# Substitutions in a nanobody directed at a bacterial TIR domain

The target was a TIR domain-containing protein from Gammaproteobacteria. Its site centred on a loop-rich stretch, bordered by helices, that offered hydrophobic side chains, charged groups and backbone hydrogen-bonding partners.

Target sequence: MIEKQSLNLFISYCHADETSKETFEKFLVTLRKNGEIHDWNDRLIDVGDKFDSEIKKNLEESDIVCLLISQDFLNSEYCMNEELFRALNQVENGKSRIVPIILDHCMWLDTEISNYMAIPKDGTPISEFSSENKAWMQVIESIKKVVKKLEKEPLKKKR

Starting nanobody (the binder): QVQLQESGGGLVQPGGSLRLSCAASGFTSSISIMGWFRQAPGKEREFVAASYRSSGSTNYADSVKGRFTISTDNAKNTVYLQMNSLNSGDTAVYYCAAIIYDEDDLLLGKATWYWGQGTQVTVSS

The two are predicted to dock like this:
Amino acid sequence: MIEKQSLNLFISYCHADETSKETFEKFLVTLRKNGEIHDWNDRLIDVGDKFDSEIKKNLEESDIVCLLISQDFLNSEYCMNEELFRALNQVENGKSRIVPIILDHCMWLDTEISNYMAIPKDGTPISEFSSENKAWMQVIESIKKVVKKLEKEPLKKKR
Amino acid sequence: QVQLQESGGGLVQPGGSLRLSCAASGFTSSISIMGWFRQAPGKEREFVAASYRSSGSTNYADSVKGRFTISTDNAKNTVYLQMNSLNSGDTAVYYCAAIIYDEDDLLLGKATWYWGQGTQVTVSS
């Protein structure tokens, strides 16, 4: 019997990107089924949403934090608020991994998002791939590498 | 020793053109993104253009689209910025940047940024 991973993901995305989030989840179902991750939660960022204690709790309880990055996400009140980036930095110091997923060309290099390792490879947007599925396969391969890293160095917050 | 060396800045008339170059040396890891940022006096540094190594794709700030073209010579680890139709709003110090996402270091979650010293571009009205 294969022991399942205890790792959880958190997905943050804005309404304009719901289709991309649903596509990503299709691949996450396979990772969960194969025992490579335990589960995930998600948070839709509506217009005018503020960083709150529920989001902070979800960030703190997750091992991998995936941000679906688009210009709509970057323009959101949530992303424009420095409290998000302070919380992301605090969670990363607690050994969680922040993974920006670049959906399309946008101004992410002009933001603190650029301080985190972005995927697909080298921050190439998903929209630049000839096949969207090929792009998501690269995202999944990168997430598998993060999972393997976390397996070797158990999270501080889980002890 | 890691270095980014910019060149090509100078004084130019409105509507004129300049070509910036940035040569990277001393890097032991592959550079993931090379690009250009600029900072006008009294303003924050802003993104101008970037080239992604793995795909060859490019990204531009809206304020420069159609006027500026980024290109690369990956064999020389050099990035270029062709700047056409310059106007007074383009006056700034232009900085070359290189970003490394080192997957071999087990995805530590942070990018490493390298910056050049900057080259002055002045568009005289």
């Amino acid at each position: 019997m294969i022991e399942k991973q205890s790792l959880n993901l958190f997905i943050s995305y804005c309404h304009a990107d719901e289709t991309s989030k649903e596509t990503f989840e299709k691949f996450l179902v396979t990772l969960r089924k194969n025992g490579e991750i335990h589960d995930w939660n998600d948070r839709l960022i509506d217009v005018g949403d503020k960083f709150d204690s529920e989001i902070k709790k979800n960030l703190e309880e997750s091992d991998i934090v995936c941000l679906l990055i688009s210009q709509d996400f970057l323009n959101s009140e949530y992303c424009m608020n420095e409290e998000l980036f302070r919380a992301l930095n605090q969670v990363e110091n607690g050994k969680s991994r922040i993974v920006p997923i670049i959906l399309d060309h946008c101004m992410w290099l002009d933001t603190e998002i650029s301080n985190y390792m972005a995927i697909p490879k080298d921050g190439t947007p998903i929209s630049e791939f000839s096949s969207e599925n090929k792009a998501w396969m690269q995202v999944i391969e990168s997430i598998k590498k993060v999972v393997k890293k976390l397996e070797k160095e158990p999270l501080k917050k889980k002890r | 020793q890691v270095q980014l060396q910019e060149s090509g800045g100078g004084l130019v008339q409105p509507g004129g053109s300049l070509r910036l170059s940035c040569a990277a040396s001393g890097f032991t890891s592959s550079i993931s993104i090379m690009g250009w940022f600029r900072q006008a006096p009294g303003k924050e540094r802003e993104f101008v253009a970037a080239s992604y190594r793995s795909s060859g794709s490019t990204n531009y700030a809206d304020s420069v689209k159609g006027r500026f073209t980024i290109s690369t010579d990956n064999a020389k680890n050099t990035v270029y910025l062709q700047m056409n139709s310059l106007n007074s709003g383009d006056t700034a110090v232009y900085y070359c940047a290189a970003i490394i996402y080192d997957e071999d270091d087990l995805l530590l979650g942070k990018a490493t940024w390298y910056w050049g010293q900057g080259t002055q571009v002045t568009v005289s009205s």

All structures and binding outcomes described here came from computation, and none was measured. Residues are numbered sequentially along each chain, without an antibody numbering scheme. Every substitution was made in the binder, and each variant was compared with the working design, the best found up to that point.

1. Y101W + L107Y left predicted binding about the same. In CDR3, Tyr101 had lain against target Trp108, Met117 and Asp122, whereas tryptophan kept only Met117. Residue 107 moved from target Met117 to Lys149 and Leu150, and its backbone bonded to Arg97. Gains and losses may have cancelled, and the starting design was retained.

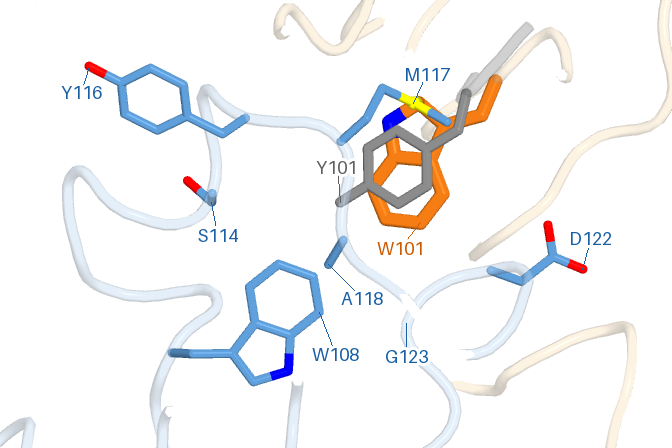
Y101W near target Trp108, Met117 and Asp122, with the old side chain gray, the new one orange and target residues blue. The close-ups each come from a single predicted structure, whose polar contacts are dashed; a bond that most other predictions lack is treated as absent in the text.

2. I33M + L107Q made predicted binding much weaker. Ile33 in CDR1 had touched target Trp108 and Leu109, and binder Leu107 had touched target Met117. The variant could not be placed reliably, so neither the flexible methionine nor the polar glutamine could be singled out.

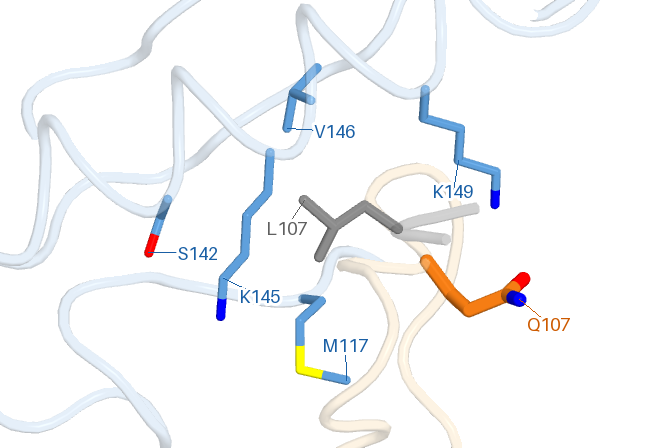
L107Q with target Met117, Lys145 and Val146.

3. L108T raised predicted affinity and entered the working design. This CDR3 residue only grazed the target before and after. Nearby, however, binder Leu106 gained a backbone hydrogen bond to target Arg97 and contact with Met117 and Lys145. The smaller, branched threonine probably acted indirectly, by letting the loop settle differently.

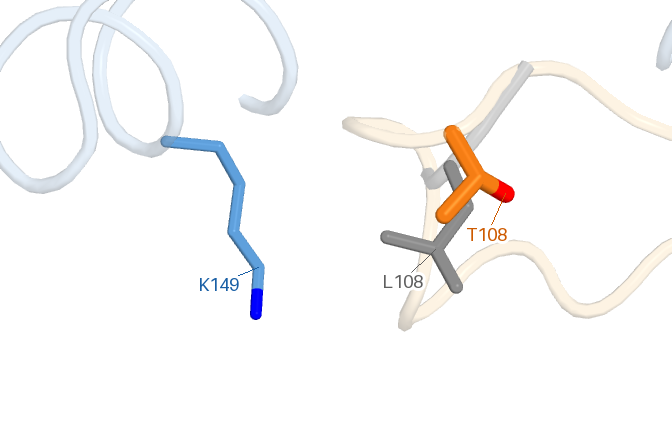
L108T with target Lys149.

4. G109T + A111F was far less likely to bind, by the model. In CDR3, Gly109 and Ala111 had formed backbone-to-backbone hydrogen bonds with target Met117 and Asn115, respectively. No dependable complex emerged. Such pairing draws two chains close, and larger side chains may have disturbed it.

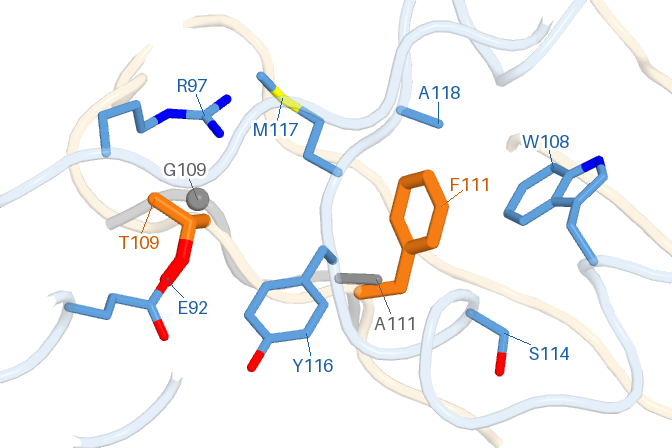
G109T + A111F with target Arg97, Tyr116 and Met117.

5. L106I + W113K strengthened predicted binding, and both were carried forward. Ile106 kept the backbone bond to target Arg97 but shifted from Met117 and Lys145 to Val146 and Lys149. Also in CDR3, Trp113 had bonded to the backbone of target Ser114; lysine bonded to both Ser114 and Asn115. A flexible hydrogen-bond donor plausibly suited this polar patch, although the two effects were not separated.

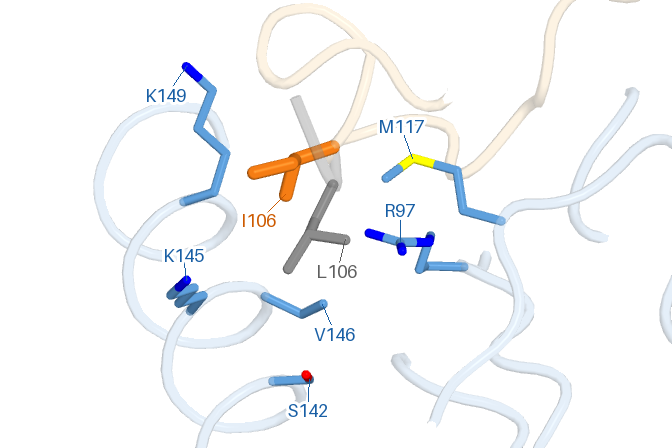
L106I with target Arg97, Val146 and Lys149.

6. With G109P, predicted affinity fell sharply. Proline touched target Arg97, but the backbone bond to Met117 disappeared, as did the bond from binder Tyr101 to target Ala118. Proline lacks an amide hydrogen and restricts backbone angles, either of which could have broken the pairing that glycine allowed.

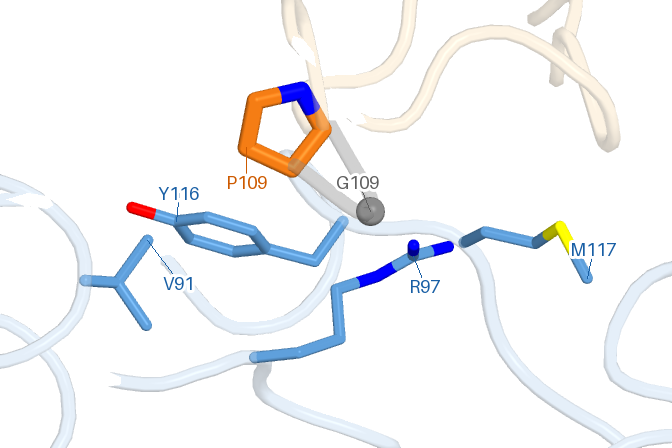
G109P with target Arg97 and Met117.

7. N59W + G109L gave much weaker predicted binding. In CDR2, tryptophan still touched target His105 but lost the bond Asn59 had made to the Cys106 backbone. Binder Leu109 preserved the pairing with target Met117 and reached Ser96, Arg97 and Val146, yet binder Tyr101 and Ile106 lost hydrogen bonds. The added bulk may have displaced its neighbours.

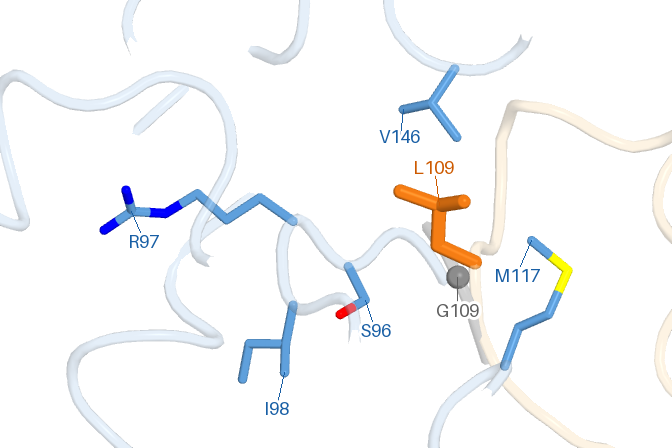
G109L with target Ser96, Arg97, Met117 and Val146.

8. Y52R + G109N also lowered predicted affinity greatly. In CDR2, arginine exchanged the bond from Tyr52 to target Trp108 for bonds to the Asp122 and Gly123 backbone, while binder Ser55 lost target Thr124. Asn109 kept the pairing with target Met117 and added a bond to Ile98. Preserving that pairing was thus insufficient, and the new bonds did not explain the decline.

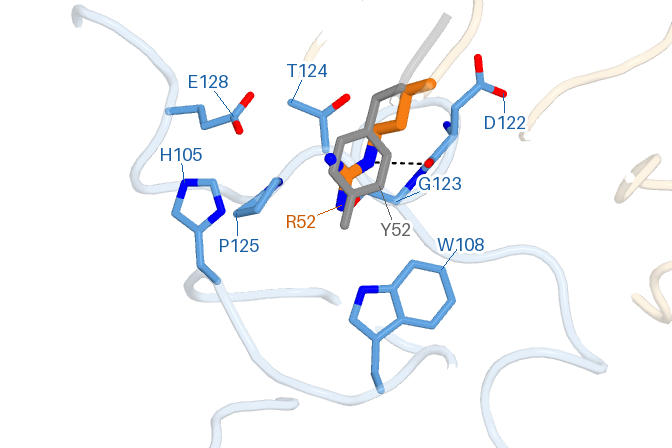
Y52R with target Trp108, Asp122 and Gly123.

9. N59S + I99R was much less likely to bind, by the model. The shorter Ser59 lost target His105 and Cys106. At the base of CDR3, Ile99 had scarcely met the target, whereas arginine reached its Trp108, bonded to the Ser114 and Tyr116 backbone and formed a salt bridge with Asp122. These gains may not have repaid the loss at 59 or the cost of burying a charge.

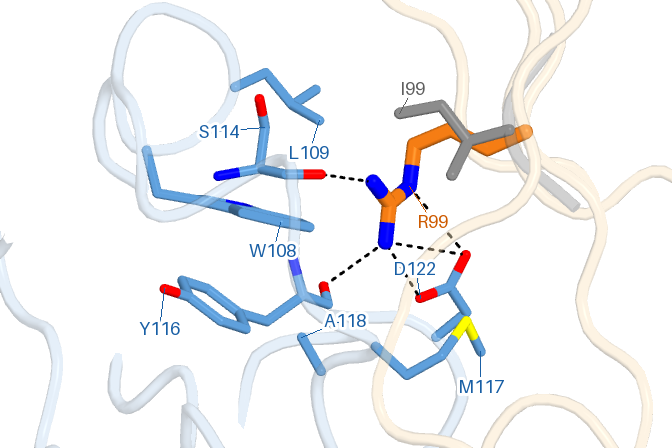
I99R with target Trp108, Ser114, Tyr116 and Asp122.

10. S54E + I99V caused a large fall in predicted affinity. Ser54 in CDR2 had bonded to target Asp122 through both backbone and side chain, while binder Ile99 was peripheral. The variant's position was uncertain, but repulsion between glutamate and Asp122 was a plausible cause.

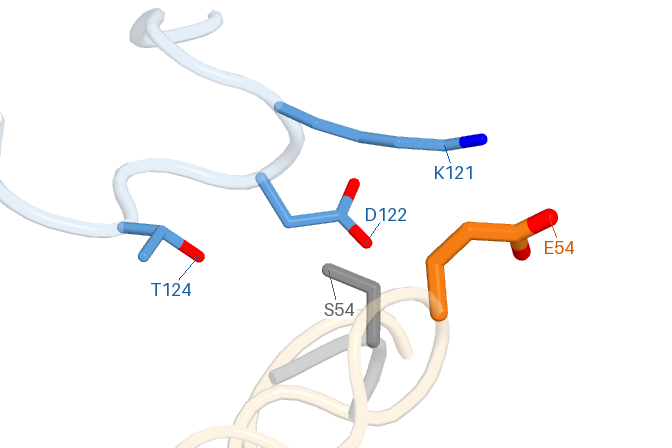
S54E with target Lys121, Asp122 and Thr124.

11. Y52W + S54T weakened predicted binding. Trp52 spread onto target His105 and Leu109 and bonded to the Asp122 and Gly123 backbone. Thr54 still bonded to target Asp122 but lost serine's backbone bond and its contact with Lys121, and binder Ser55 lost target Thr124. The larger pair may have crowded CDR2.

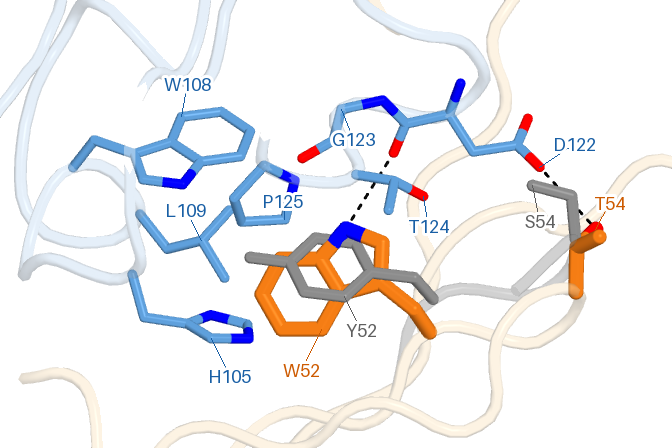
Y52W + S54T with target Trp108, Asp122 and Thr124.

12. For G109I + A111S, predicted binding was far weaker. The original residues had paired with the target backbone at Met117 and Asn115, and Ala111 had also rested against target Tyr116. No reliable arrangement was found, again suggesting that this segment tolerated little change.

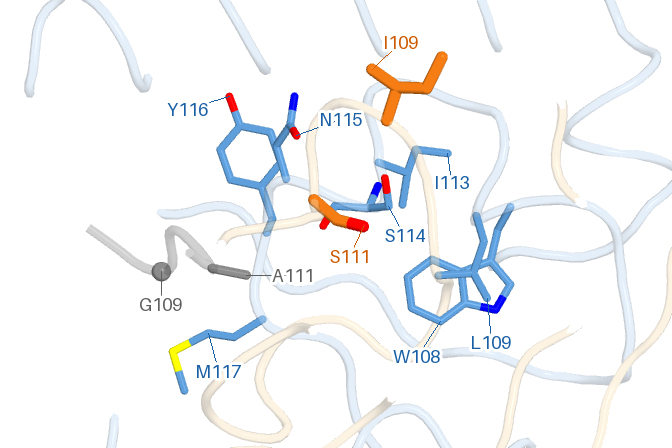
G109I + A111S, laid onto the earlier design's pose, with target Asn115, Tyr116 and Met117.

13. Y101W + I106L reduced predicted affinity steeply. Tryptophan, lacking tyrosine's hydroxyl, lost the contact and hydrogen bond with target Ala118. Leu106 returned from target Val146 and Lys149 to Met117 and Lys145. Y101W had been tolerated in variant 1, before the Ala118 bond appeared, so its cost may have depended on context; the reversal at 106 could also have contributed.

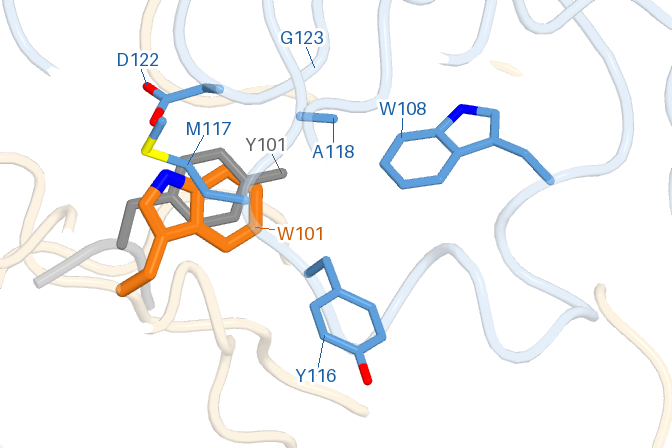
Y101W with target Met117, Ala118 and Asp122.

14. Y52S + L107P was more likely to bind, by the model, and became the working design. Ser52 gave up tyrosine's contacts with target Trp108 and Gly123 to Pro125, and bonded instead to the Asp122 backbone. Binder Leu107 had by then touched target Lys149, Leu150 and Leu155; proline kept only Leu155. Serine may have fitted CDR2 more closely, or proline may have stiffened CDR3, but neither was tested alone.

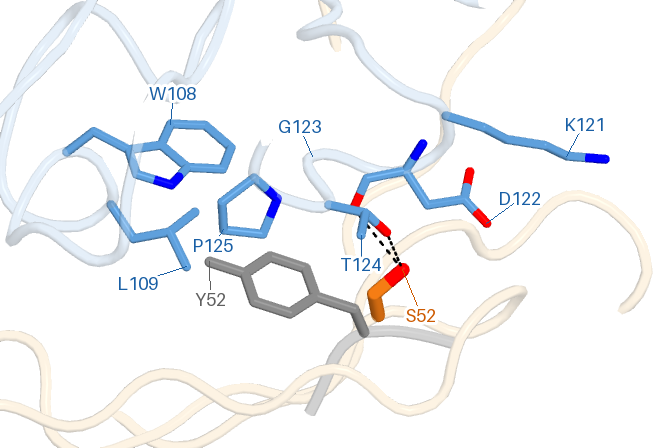
Y52S with target Trp108, Asp122 and Gly123.

15. S52D + Y101F made predicted binding much weaker, with no trustworthy complex. Aspartate put a negative charge where serine had bonded to target Asp122, and phenylalanine removed the hydroxyl that bonded to the target's Ala118 backbone. Either could have accounted for the result.

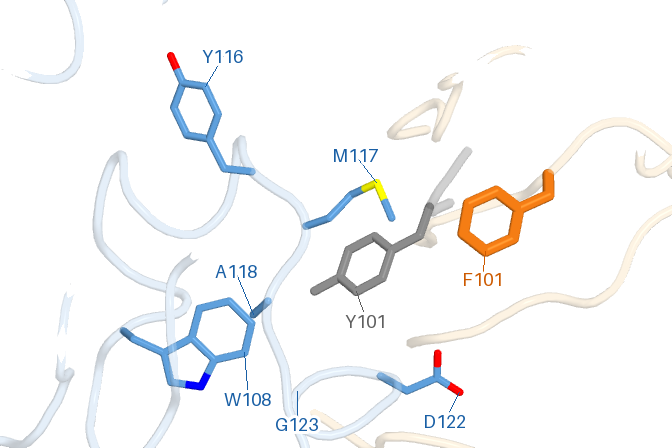
Y101F, laid onto the earlier design's pose, with target Met117, Ala118 and Asp122.

16. With S32I + D102T, predicted affinity dropped greatly. In CDR1, isoleucine still touched target Asp122 but could not reproduce serine's hydrogen bond, and binder Ser52 lost its bond there too. In CDR3, residue 102 went from brushing target Met117 to no lasting contact. Disruption around Asp122 seemed the likelier cause.

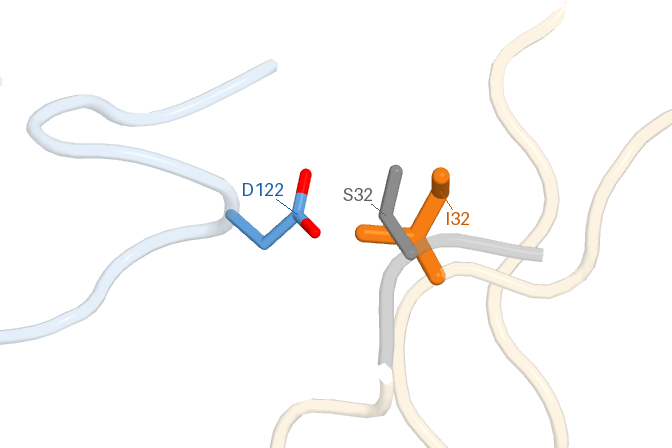
S32I with target Asp122.

17. S57P + A111L was far less likely to bind, by the model. Proline removed the CDR2 hydrogen bond to target Glu128. Leu111 touched target Asn115, Tyr116 and Met117 but lost alanine's backbone bond to Asn115, and framework Phe47 lost its bond to target Asp110. Extra nonpolar contact apparently did not compensate.

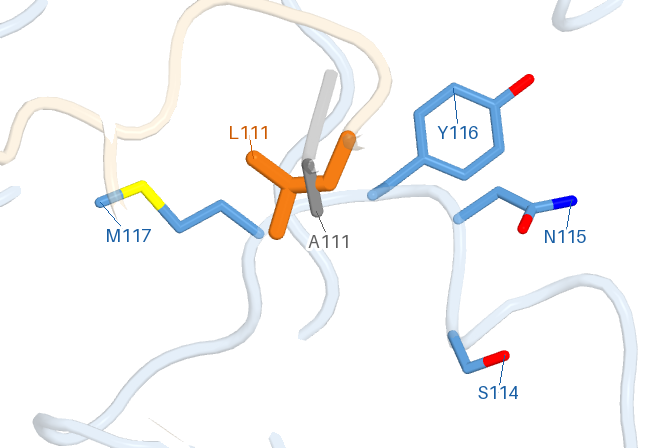
A111L with target Asn115, Tyr116 and Met117.

18. R53K + S54K gave much weaker predicted binding and no convincing placement. In CDR2, Arg53 had only skimmed target Asp122, whereas Ser54 had bonded to it and touched target Lys121. Since both lysine and glutamate at 54 accompanied large losses, size may have mattered more than charge, though neither was isolated.

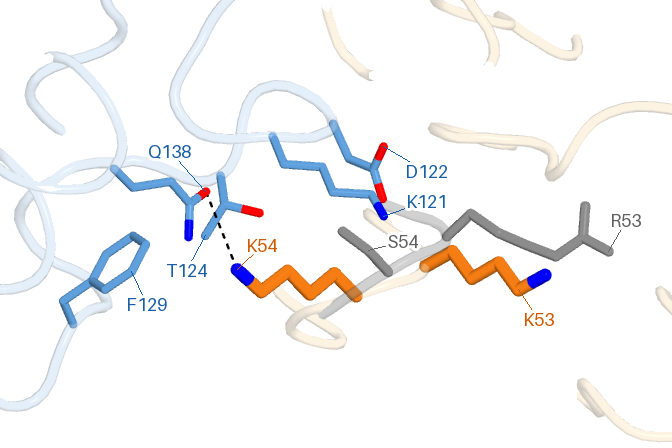
R53K + S54K with target Lys121, Asp122 and Thr124.

The best design was variant 14, carrying Y52S + L106I + L107P + L108T + W113K. Its predicted binding was far stronger than that of the starting nanobody, and its interface was modelled with confidence.

Final sequence: QVQLQESGGGLVQPGGSLRLSCAASGFTSSISIMGWFRQAPGKEREFVAASSRSSGSTNYADSVKGRFTISTDNAKNTVYLQMNSLNSGDTAVYYCAAIIYDEDDIPTGKATKYWGQGTQVTVSS

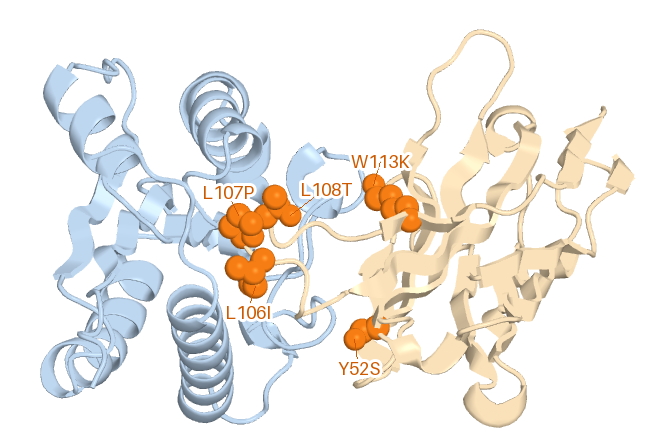
The final complex, with the target pale blue, the binder pale orange and side chains that differ from the start as orange spheres.

Against this target, the predictions favored small hydrogen-bonding side chains around its Asp122, supplied by binder Ser32, Ser52 and Ser54, with Ser55 and Ser57 reaching target Thr124 and Glu128. They also favored close backbone pairing with target Met117 and Asn115 through binder Gly109 and Ala111. Binder Tyr101 offered a ring to target Met117 and a hydroxyl to Ala118, while binder Asn59 bonded to the target's Cys106 backbone.

Binder Ile33, Phe37 and Phe47 covered the hydrophobic patch at target Met107, Trp108 and Leu109. At the edges, the preferred design placed Lys113 by target Ser114 and Asn115, and paired Lys110 and Asp104 with target Glu92 and Lys149. Its CDR3 held compact isoleucine, proline and threonine at 106 to 108.

The predictions argued against replacing binder Gly109 or Ala111, placing bulky or charged residues at 52 and 54, and removing the hydrogen-bonding groups at 32, 59 and 101, although most of this evidence came from paired substitutions. Added contact was seldom favored when established hydrogen bonds were lost.